# Fitting an antibody to the HigA antitoxin

Near the end of a short helix in the target, a leucine presents its side chain to the long CDR-H3 loop of an antibody Fv. The target is a HigA family addiction module antitoxin from Gammaproteobacteria, possibly a single domain of it.

Target sequence: MSVTDAAKSLGVTRTALSRILNGSTGISADMALRLEAALDTSAEMWTSMQSQYELWCASQQDRPEIKPILVHL

Starting antibody: VH: QVQLVQSGAEVKKPGASVKVSCKASGYTFTDIYIHWVRQAPGQGLEWMGTIDPYSGNTNYAQKFQGRVSMTRDTSTSTVYMELSSLRYEDTAVYYCARPYSPLYRALGLFGGGEFHYWGQGTLVTVSS VL: QSVLTQPASVSGSPGQSITISCTGTSSDIGDDNLVSWYQQHPGKAPKLMIYEDSKRPSGVSSRFSGSKSGNTASLTISGLQAEDEADYYCFSVTDDDEPVFGGGTKLTVL

The two are predicted to dock like this:
């Protein structure tokens, strides 16, 4: 599927969708509901994808060494 | 550090094939599309196609349909571009490149993004 | 495949500002097309300088700026330096989802 075809199905401009895919703009609840209707996916999947992208971006950055906290099993 | 490291220069005869490799490191290889772009001597840049390293699905520029094959090996984090039936005008530097964002591949959408990371280029010379 | 139109060459003196234009049709470089700019020194891979019309990647000097109006995008380099001497390519993805580059502009710093 192309970005152009997806944008038409979602009722948005190609540039609006491209900015979301680049990570330059977040996925609104309205957009998540449009994506659910167009792609037979859950709106929660799309908002989760935004969170996964943010985690991916953060994982590319250095951190101090973090020691585990003792965990009850 | 994201790196794309390509195989060395090649000299081929007309009618032969060439296979250029691009080894990725510094990120999860299967998360992000890889593109191929070439540049003939003294000329501009020309997009050849895109590969999804997760599925192996490809999207080729119409000019190269039937002559180009892009593949990957996930165990070595390497993509390959093979160009067959070589002509003199295929003499060029061949680059692999990738966008920043994993979202194009995650959603299976071709036809977007810009190239944030590039390989060093591979010179392919076609001469008799 | 479409080619975006750029001047073949531009020149400027150190410390000056210069602008490189990039023009296409409304389907190649219009309201629905985001523009990027690449710098390429001889023998080197291209480097992304501007994306989404006006954004700079991390590590790109603020001397580089981009804009778009109508079907024309512009790359402006202020405080011109000798190391800015390179080829510059605009880039867009068309309404048919085809990546397309401009023909390139050679910048000479005199």

All structures here are computed, and every verdict on binding is a prediction drawn from a modeled interface. Antibody residues carry H: for heavy chain or L: for light chain and are numbered sequentially along each chain. Target residues, such as that leucine, L21, have no prefix. Each mutant is built on and compared with the template, the best design so far.

## The polar rim and CDR-H3

What happens with H:I32E in CDR-H1 and L:E52Y in CDR-L2? Predicted binding is weaker. H:I32 has no consistent contact in the template, whereas L:E52 forms a salt bridge with R19 and hydrogen bonds with N22 and S24. The mutant cannot be placed reliably on the target. Tyrosine is bulkier and uncharged, so losing that polar network is a plausible cause, though the mutations are not tested separately.

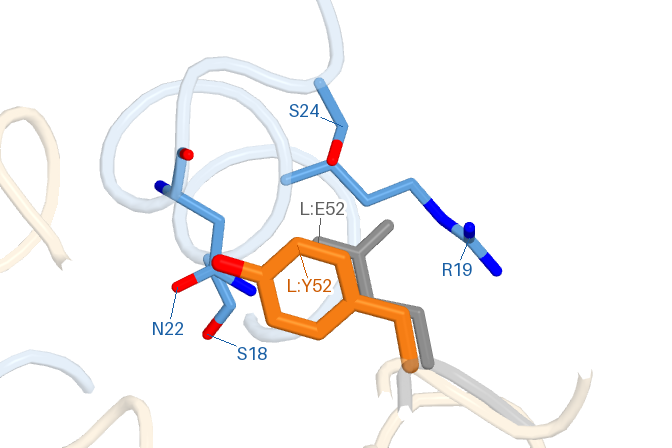
L:E52Y laid onto the template's pose near S18, R19, N22 and S24, with the old side chain gray, the new one orange and target residues blue. The close-ups each come from a single predicted structure, whose polar contacts are dashed; the description keeps to bonds found in a majority of the models.

How does CDR-H3 respond to H:Y104R and H:G108Q? The prediction is for much weaker binding. The H:Y104 ring lies against V3 and L21 and the residue hydrogen-bonds to N22, while H:G108 only grazes M1. No dependable pose emerges. Arginine may be a poor partner for nonpolar side chains, and replacing glycine may restrict the loop's shape.

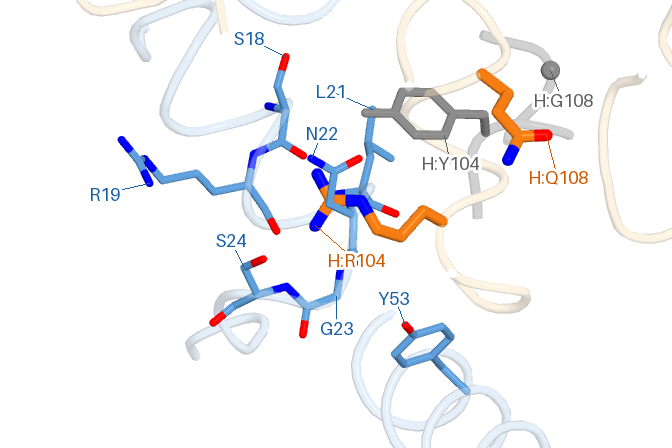
H:Y104R and H:G108Q laid onto the template's pose near R19, L21 and N22.

What about smaller side chains in that loop, H:L103V and H:Y104N? This mutant is predicted to bind more weakly. Both original residues cover L21, and H:L103 also reaches M49. The new contacts are uncertain, but shortening both side chains probably leaves less nonpolar surface buried.

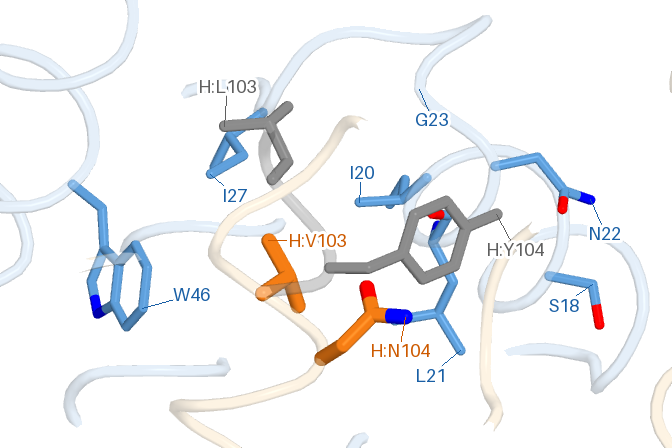
H:Y104N and H:L103V beside L21, N22, I27 and W46.

Suppose CDR-H3 takes aromatic rings, through H:R98F and H:S101W? Binding comes out weaker in the prediction. H:R98 has no regular target partner, but H:S101 hydrogen-bonds to the L21 backbone and rests against N22. The model finds no convincing placement. Tryptophan may be too large for this close approach, or H:R98 may support the loop from within.

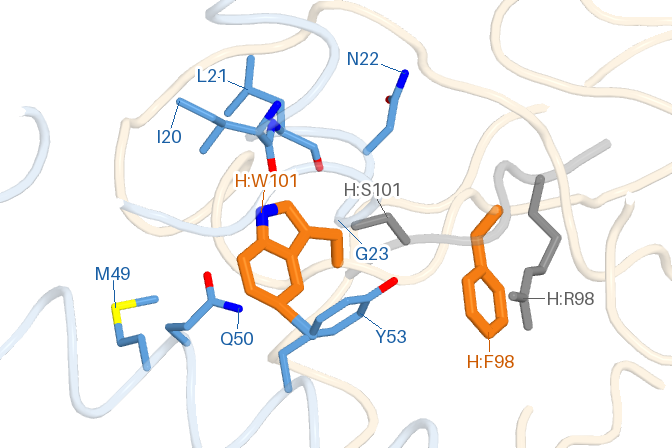
H:S101W and H:R98F with L21, N22, M49 and Y53.

## The aromatic residues and the hydrophobic pocket

What follows from H:Y27R in CDR-H1 and H:Y100H in CDR-H3? Predicted binding is essentially unchanged. H:R27 skims W56, S59 and Q60, where the tyrosine had no lasting contact. H:H100 settles against Y53 and W56, which H:Y100 only brushed. H:S101 also gains contact with Y53, and H:A106 with M49. Added contacts evidently need not add up to a better design, and the starting antibody remains the template.

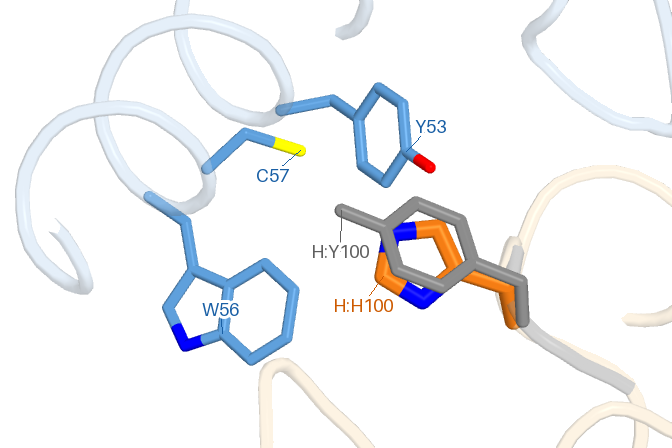
H:Y100H beside Y53, W56 and C57.

And if H:Y100H comes with H:L103F and H:L107F, all in CDR-H3? Predicted binding is much stronger, and this mutant becomes the template. H:H100 lies against Y53 and W56 and hydrogen-bonds to Y53. H:F103 keeps the leucine's contacts with L21 and M49 and adds G23, I27, Q50 and Y53. H:F107 extends from W46 to L17, L21, I27 and L35.

Broad, flat rings suit such a largely nonpolar pocket, and fuller burial probably outweighs the loss of backbone hydrogen bonds from H:F110 to M1 and V3. V3 also trades its contact with H:Y104 for one with H:L109. This mutant alone cannot divide the credit among its mutations.

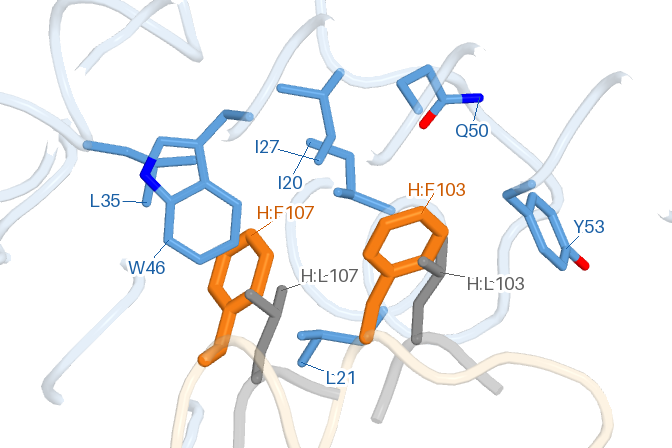
H:L103F and H:L107F among L21, I27, L35, W46, Q50 and Y53.

How do H:P102Y in CDR-H3 and L:T94W in CDR-L3 fare? They give far weaker predicted binding. In the template, H:P102 sits against Y53 and the L:T94 backbone hydrogen-bonds to R14. The mutant's position is unresolved. Proline may hold the loop in shape for its neighbors, and either new ring could crowd the interface.

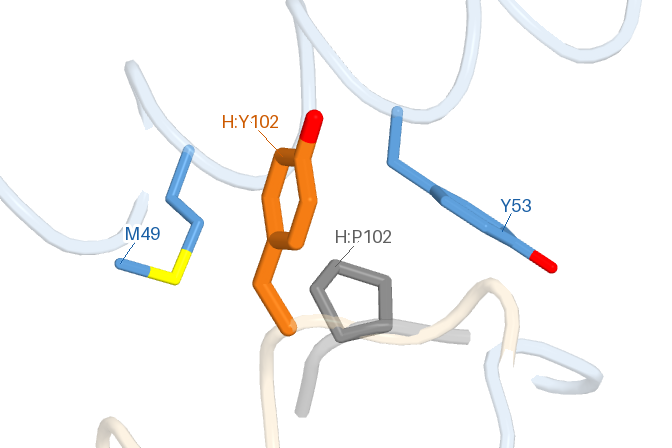
H:P102Y next to M49 and Y53.

What comes of H:S101A and H:F103P? Predicted binding weakens sharply, and the mutant has no trustworthy pose. Alanine lacks the hydroxyl that serine can offer the L21 backbone. Proline cannot span the pocket from I27 to Y53 as phenylalanine does, and it constrains the backbone. Either change could account for the result.

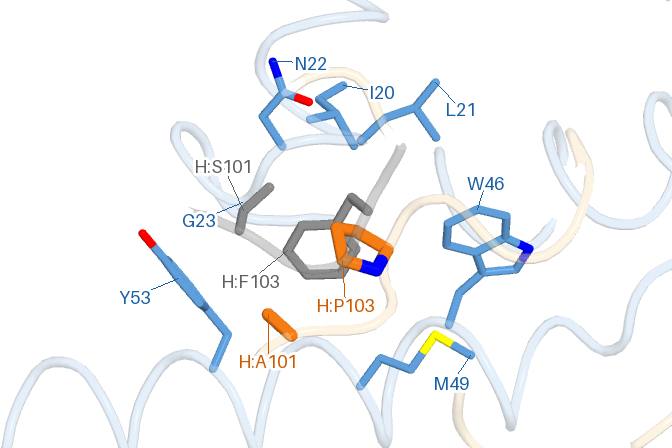
H:F103P and H:S101A near L21, N22, M49 and Y53.

Does the loop accept H:S101F, H:F103V and H:E114L? The model predicts much weaker binding. The template's H:S101 hydrogen-bonds to the L21 backbone, H:E114 to N22, and H:F103 occupies the pocket. Although no clear pose is available, the chemistry suggests a mismatch: greasy side chains replace polar ones at the rim, while the pocket receives a smaller occupant.

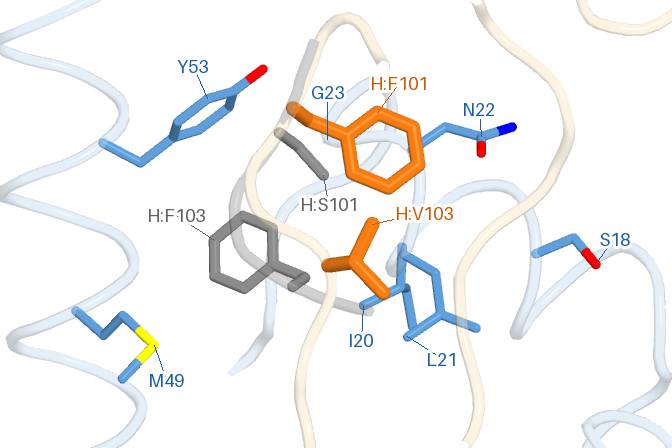
H:F103V and H:S101F laid onto the template's pose near L21, N22, M49 and Y53.

What if H:F107L restores the original leucine, alongside L:N33L in CDR-L1? Binding is predicted to be stronger, and both mutations pass into the template. H:L107 gives up L17 and I27 but holds L21, L35 and W46. L:L33 leans on R14, where asparagine had only a glancing touch, perhaps using the nonpolar stem of the arginine.

Elsewhere, H:S101 exchanges its packing against N22 for a hydrogen bond to that residue's backbone, the L:D32 backbone bonds to T15, and H:Y104 loses N22. Neither mutation is isolated, but a ring at H:107 appears dispensable. Since H:Y100H made little difference alongside H:Y27R, H:L103F is the likeliest source of the earlier gain.

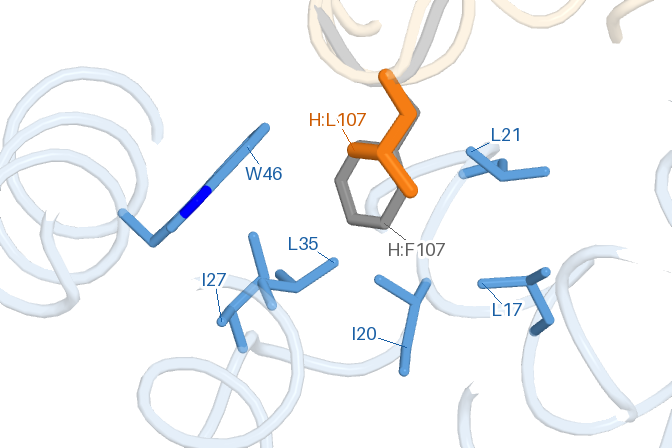
H:F107L among L17, L21, I27, L35 and W46.

## The helix end and CDR-L3

What is the effect of H:S101N and H:L107V, with L:D97V in CDR-L3? Predicted binding is far weaker. In the template, L:D97 contacts S2 and V3, hydrogen-bonds to the V3 backbone and forms a salt bridge with R14. The mutant cannot be positioned with confidence. Valine has no charge to offer R14, and at H:107 it may fall short of L35 and W46. Asparagine may also be too long to repeat serine's hydrogen bonds.

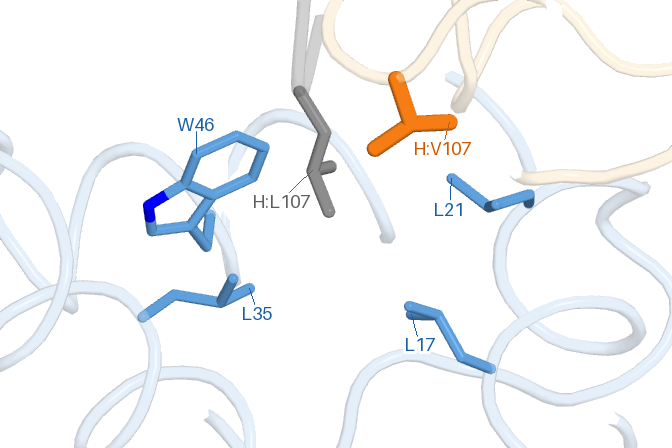
H:L107V laid onto the template's pose near L17, L21, L35 and W46.

How does the charge-preserving L:D97E do, paired with H:G113L in CDR-H3? Weaker binding is predicted. Neither glycine nor leucine at H:113 engages the target consistently. L:E97 keeps S2 and the hydrogen bond to the V3 backbone, but loses its packing against V3 and the R14 salt bridge. H:L109 also lets go of V3, and H:E114 no longer rests on N22, though L:K55 gains contact with S24. Side-chain length seems to matter as well as charge, but H:L113 could be acting indirectly.

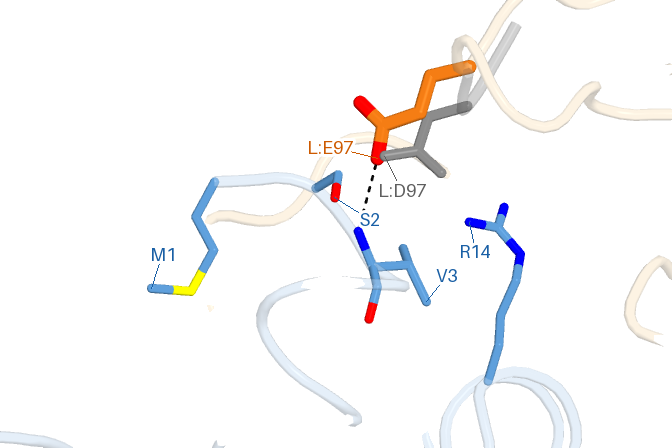
L:D97E beside M1, S2, V3 and R14.

Where do H:S101T and H:L107H lead? They lead to much weaker predicted binding, with no settled pose. Threonine keeps a hydroxyl, but its extra methyl may hinder the approach to the L21 and N22 backbone. Histidine brings polar nitrogens to the position facing L21, L35 and W46, where burying them could be costly.

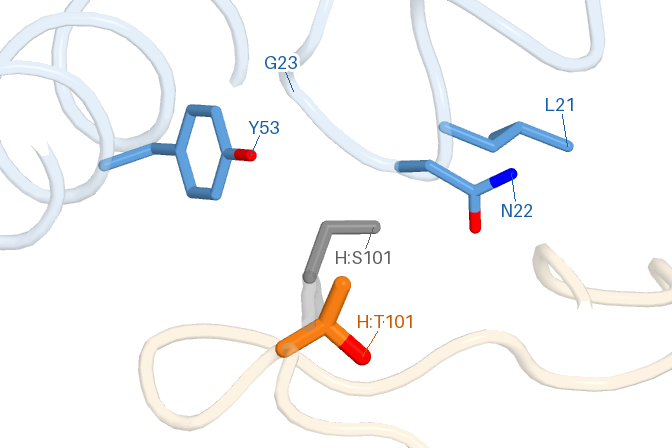
H:S101T near L21, N22, G23 and Y53.

What about H:S101I together with L:D95S in CDR-L3? Here the predicted binding is greatly weakened. L:D95 has only marginal contact with T4 and R14 in the template, so suspicion falls mainly on isoleucine, which is branched and cannot hydrogen-bond through its side chain. The mutant's pose is too uncertain to confirm this.

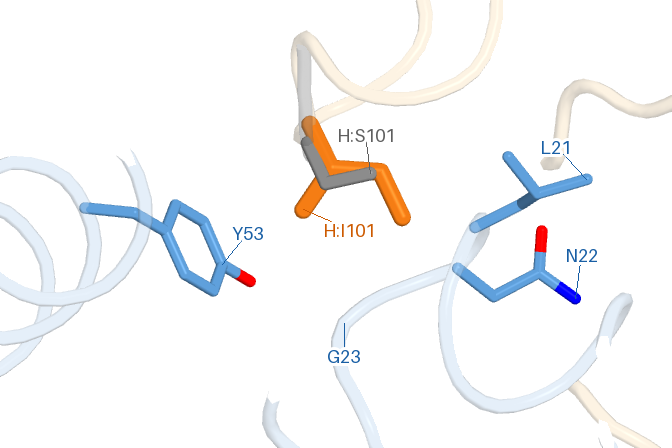
H:S101I beside L21, N22, G23 and Y53.

Can one aspartate be added and another removed, with H:S101D and L:D97G? The result is far weaker predicted binding, and the placement stays ambiguous. Backbone carbonyls at a helix end, as at L21 and N22, generally want a hydrogen-bond donor, which charged aspartate is not. Glycine at L:97, meanwhile, has no side chain to pair with R14.

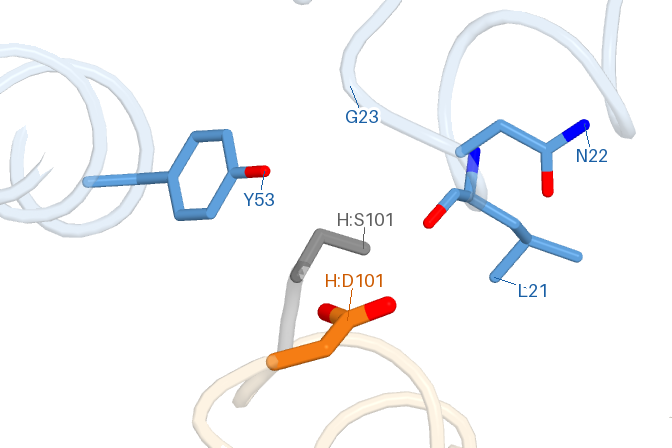
H:S101D with L21, N22, G23 and Y53.

## The target's N-terminus and the flanks

What do H:L109K and H:Y117R in CDR-H3 do, combined with L:D95N? Binding is much weaker by prediction. H:L109 nestles among M1, V3, A6 and L21, whereas lysine makes only a hydrogen bond to the M1 backbone. H:R117 loses the tyrosine's contact with W56, and L:N95 remains peripheral. H:L107 also loses L35 and L:L34 loses R19, although H:Y104 regains N22. The charged replacements appear to surrender nonpolar contact for little return.

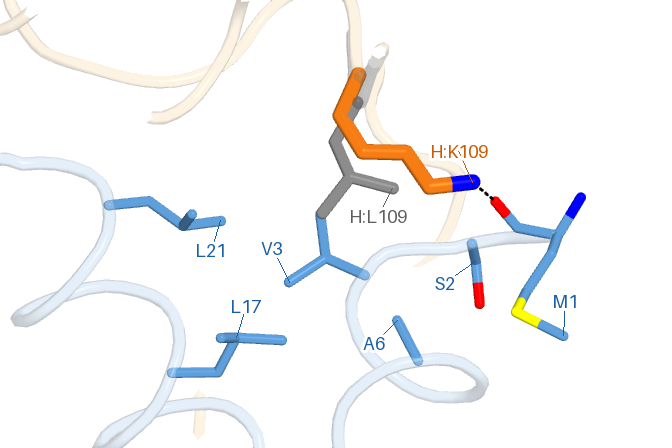
H:L109K near M1, V3, A6, L17 and L21.

What happens when H:L107F returns, this time with H:Y117L and L:D97I? Predicted binding becomes far weaker. H:F107 reaches L17 and I27 again, but H:L117 leaves W56 and L:I97 has no stable partner. The hydrogen bond from the L:T94 backbone to R14 also disappears, as does the packing of H:E114 against N22. Because H:F107 was part of an earlier large gain, the losses at the edges are the likelier explanation.

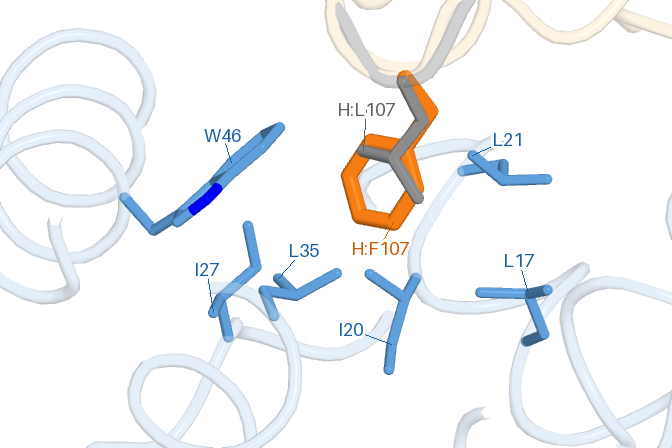
H:L107F amid L17, L21, I27, L35 and W46.

How do the conservative-looking H:F103I, H:L109M and L:E52D perform? Much weaker binding is predicted, and no reliable complex emerges. Isoleucine lacks the breadth of the ring in the pocket, methionine is more flexible than the leucine beside V3 and A6, and aspartate may not reach R19, N22 and S24 together. Their separate effects are unknown.

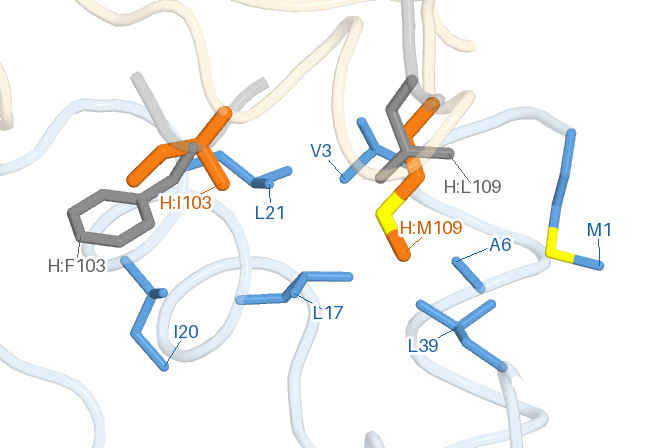
H:L109M and H:F103I with M1, V3, A6, L17 and L21.

## What this target wants from a binder

The best design differs from the start by H:Y100H, H:L103F and L:N33L. Its modeled interface is confident, and its predicted binding is much stronger than the starting antibody's.

Final antibody: VH: QVQLVQSGAEVKKPGASVKVSCKASGYTFTDIYIHWVRQAPGQGLEWMGTIDPYSGNTNYAQKFQGRVSMTRDTSTSTVYMELSSLRYEDTAVYYCARPHSPFYRALGLFGGGEFHYWGQGTLVTVSS VL: QSVLTQPASVSGSPGQSITISCTGTSSDIGDDLLVSWYQQHPGKAPKLMIYEDSKRPSGVSSRFSGSKSGNTASLTISGLQAEDEADYYCFSVTDDDEPVFGGGTKLTVL

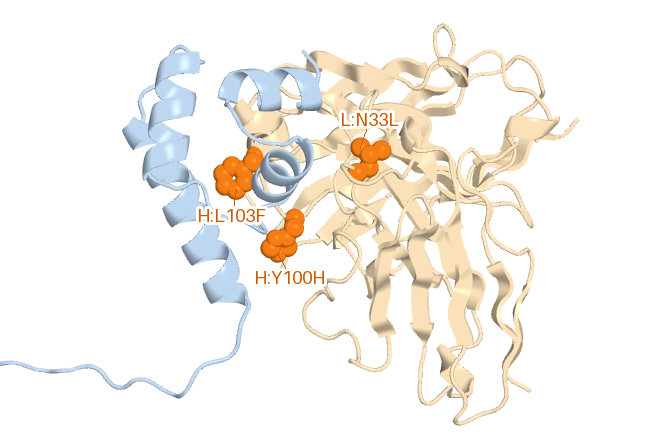
The final complex, with the target pale blue, the antibody pale orange and side chains that differ from the start as orange spheres.

The predictions favor a hydrophobic core around L21. That means phenylalanine at H:103 reaching I27, M49 and Y53, tyrosine at H:104, leucine at H:107 facing L35 and W46, and leucine at H:109 facing V3 and A6. Along the aromatic edge, they favor H:H100 and H:P102 against Y53, and H:Y117 against W56.

At the rim, they favor closely fitted polar groups: serine at H:101 for the L21 and N22 backbone, glutamate at L:52 for R19, N22 and S24, and glutamate at H:114 for N22. R14 is met by aspartate at L:97, with leucine at L:33 alongside. Every mutant that replaces H:S101, L:E52 or L:D97 has weaker predicted binding, though each carries other mutations too.

Within that limit, the predictions argue against shrinking the core side chains, putting charged or polar groups on the nonpolar patches, crowding H:101, and changing the charge or length of the acids that meet R14 and R19.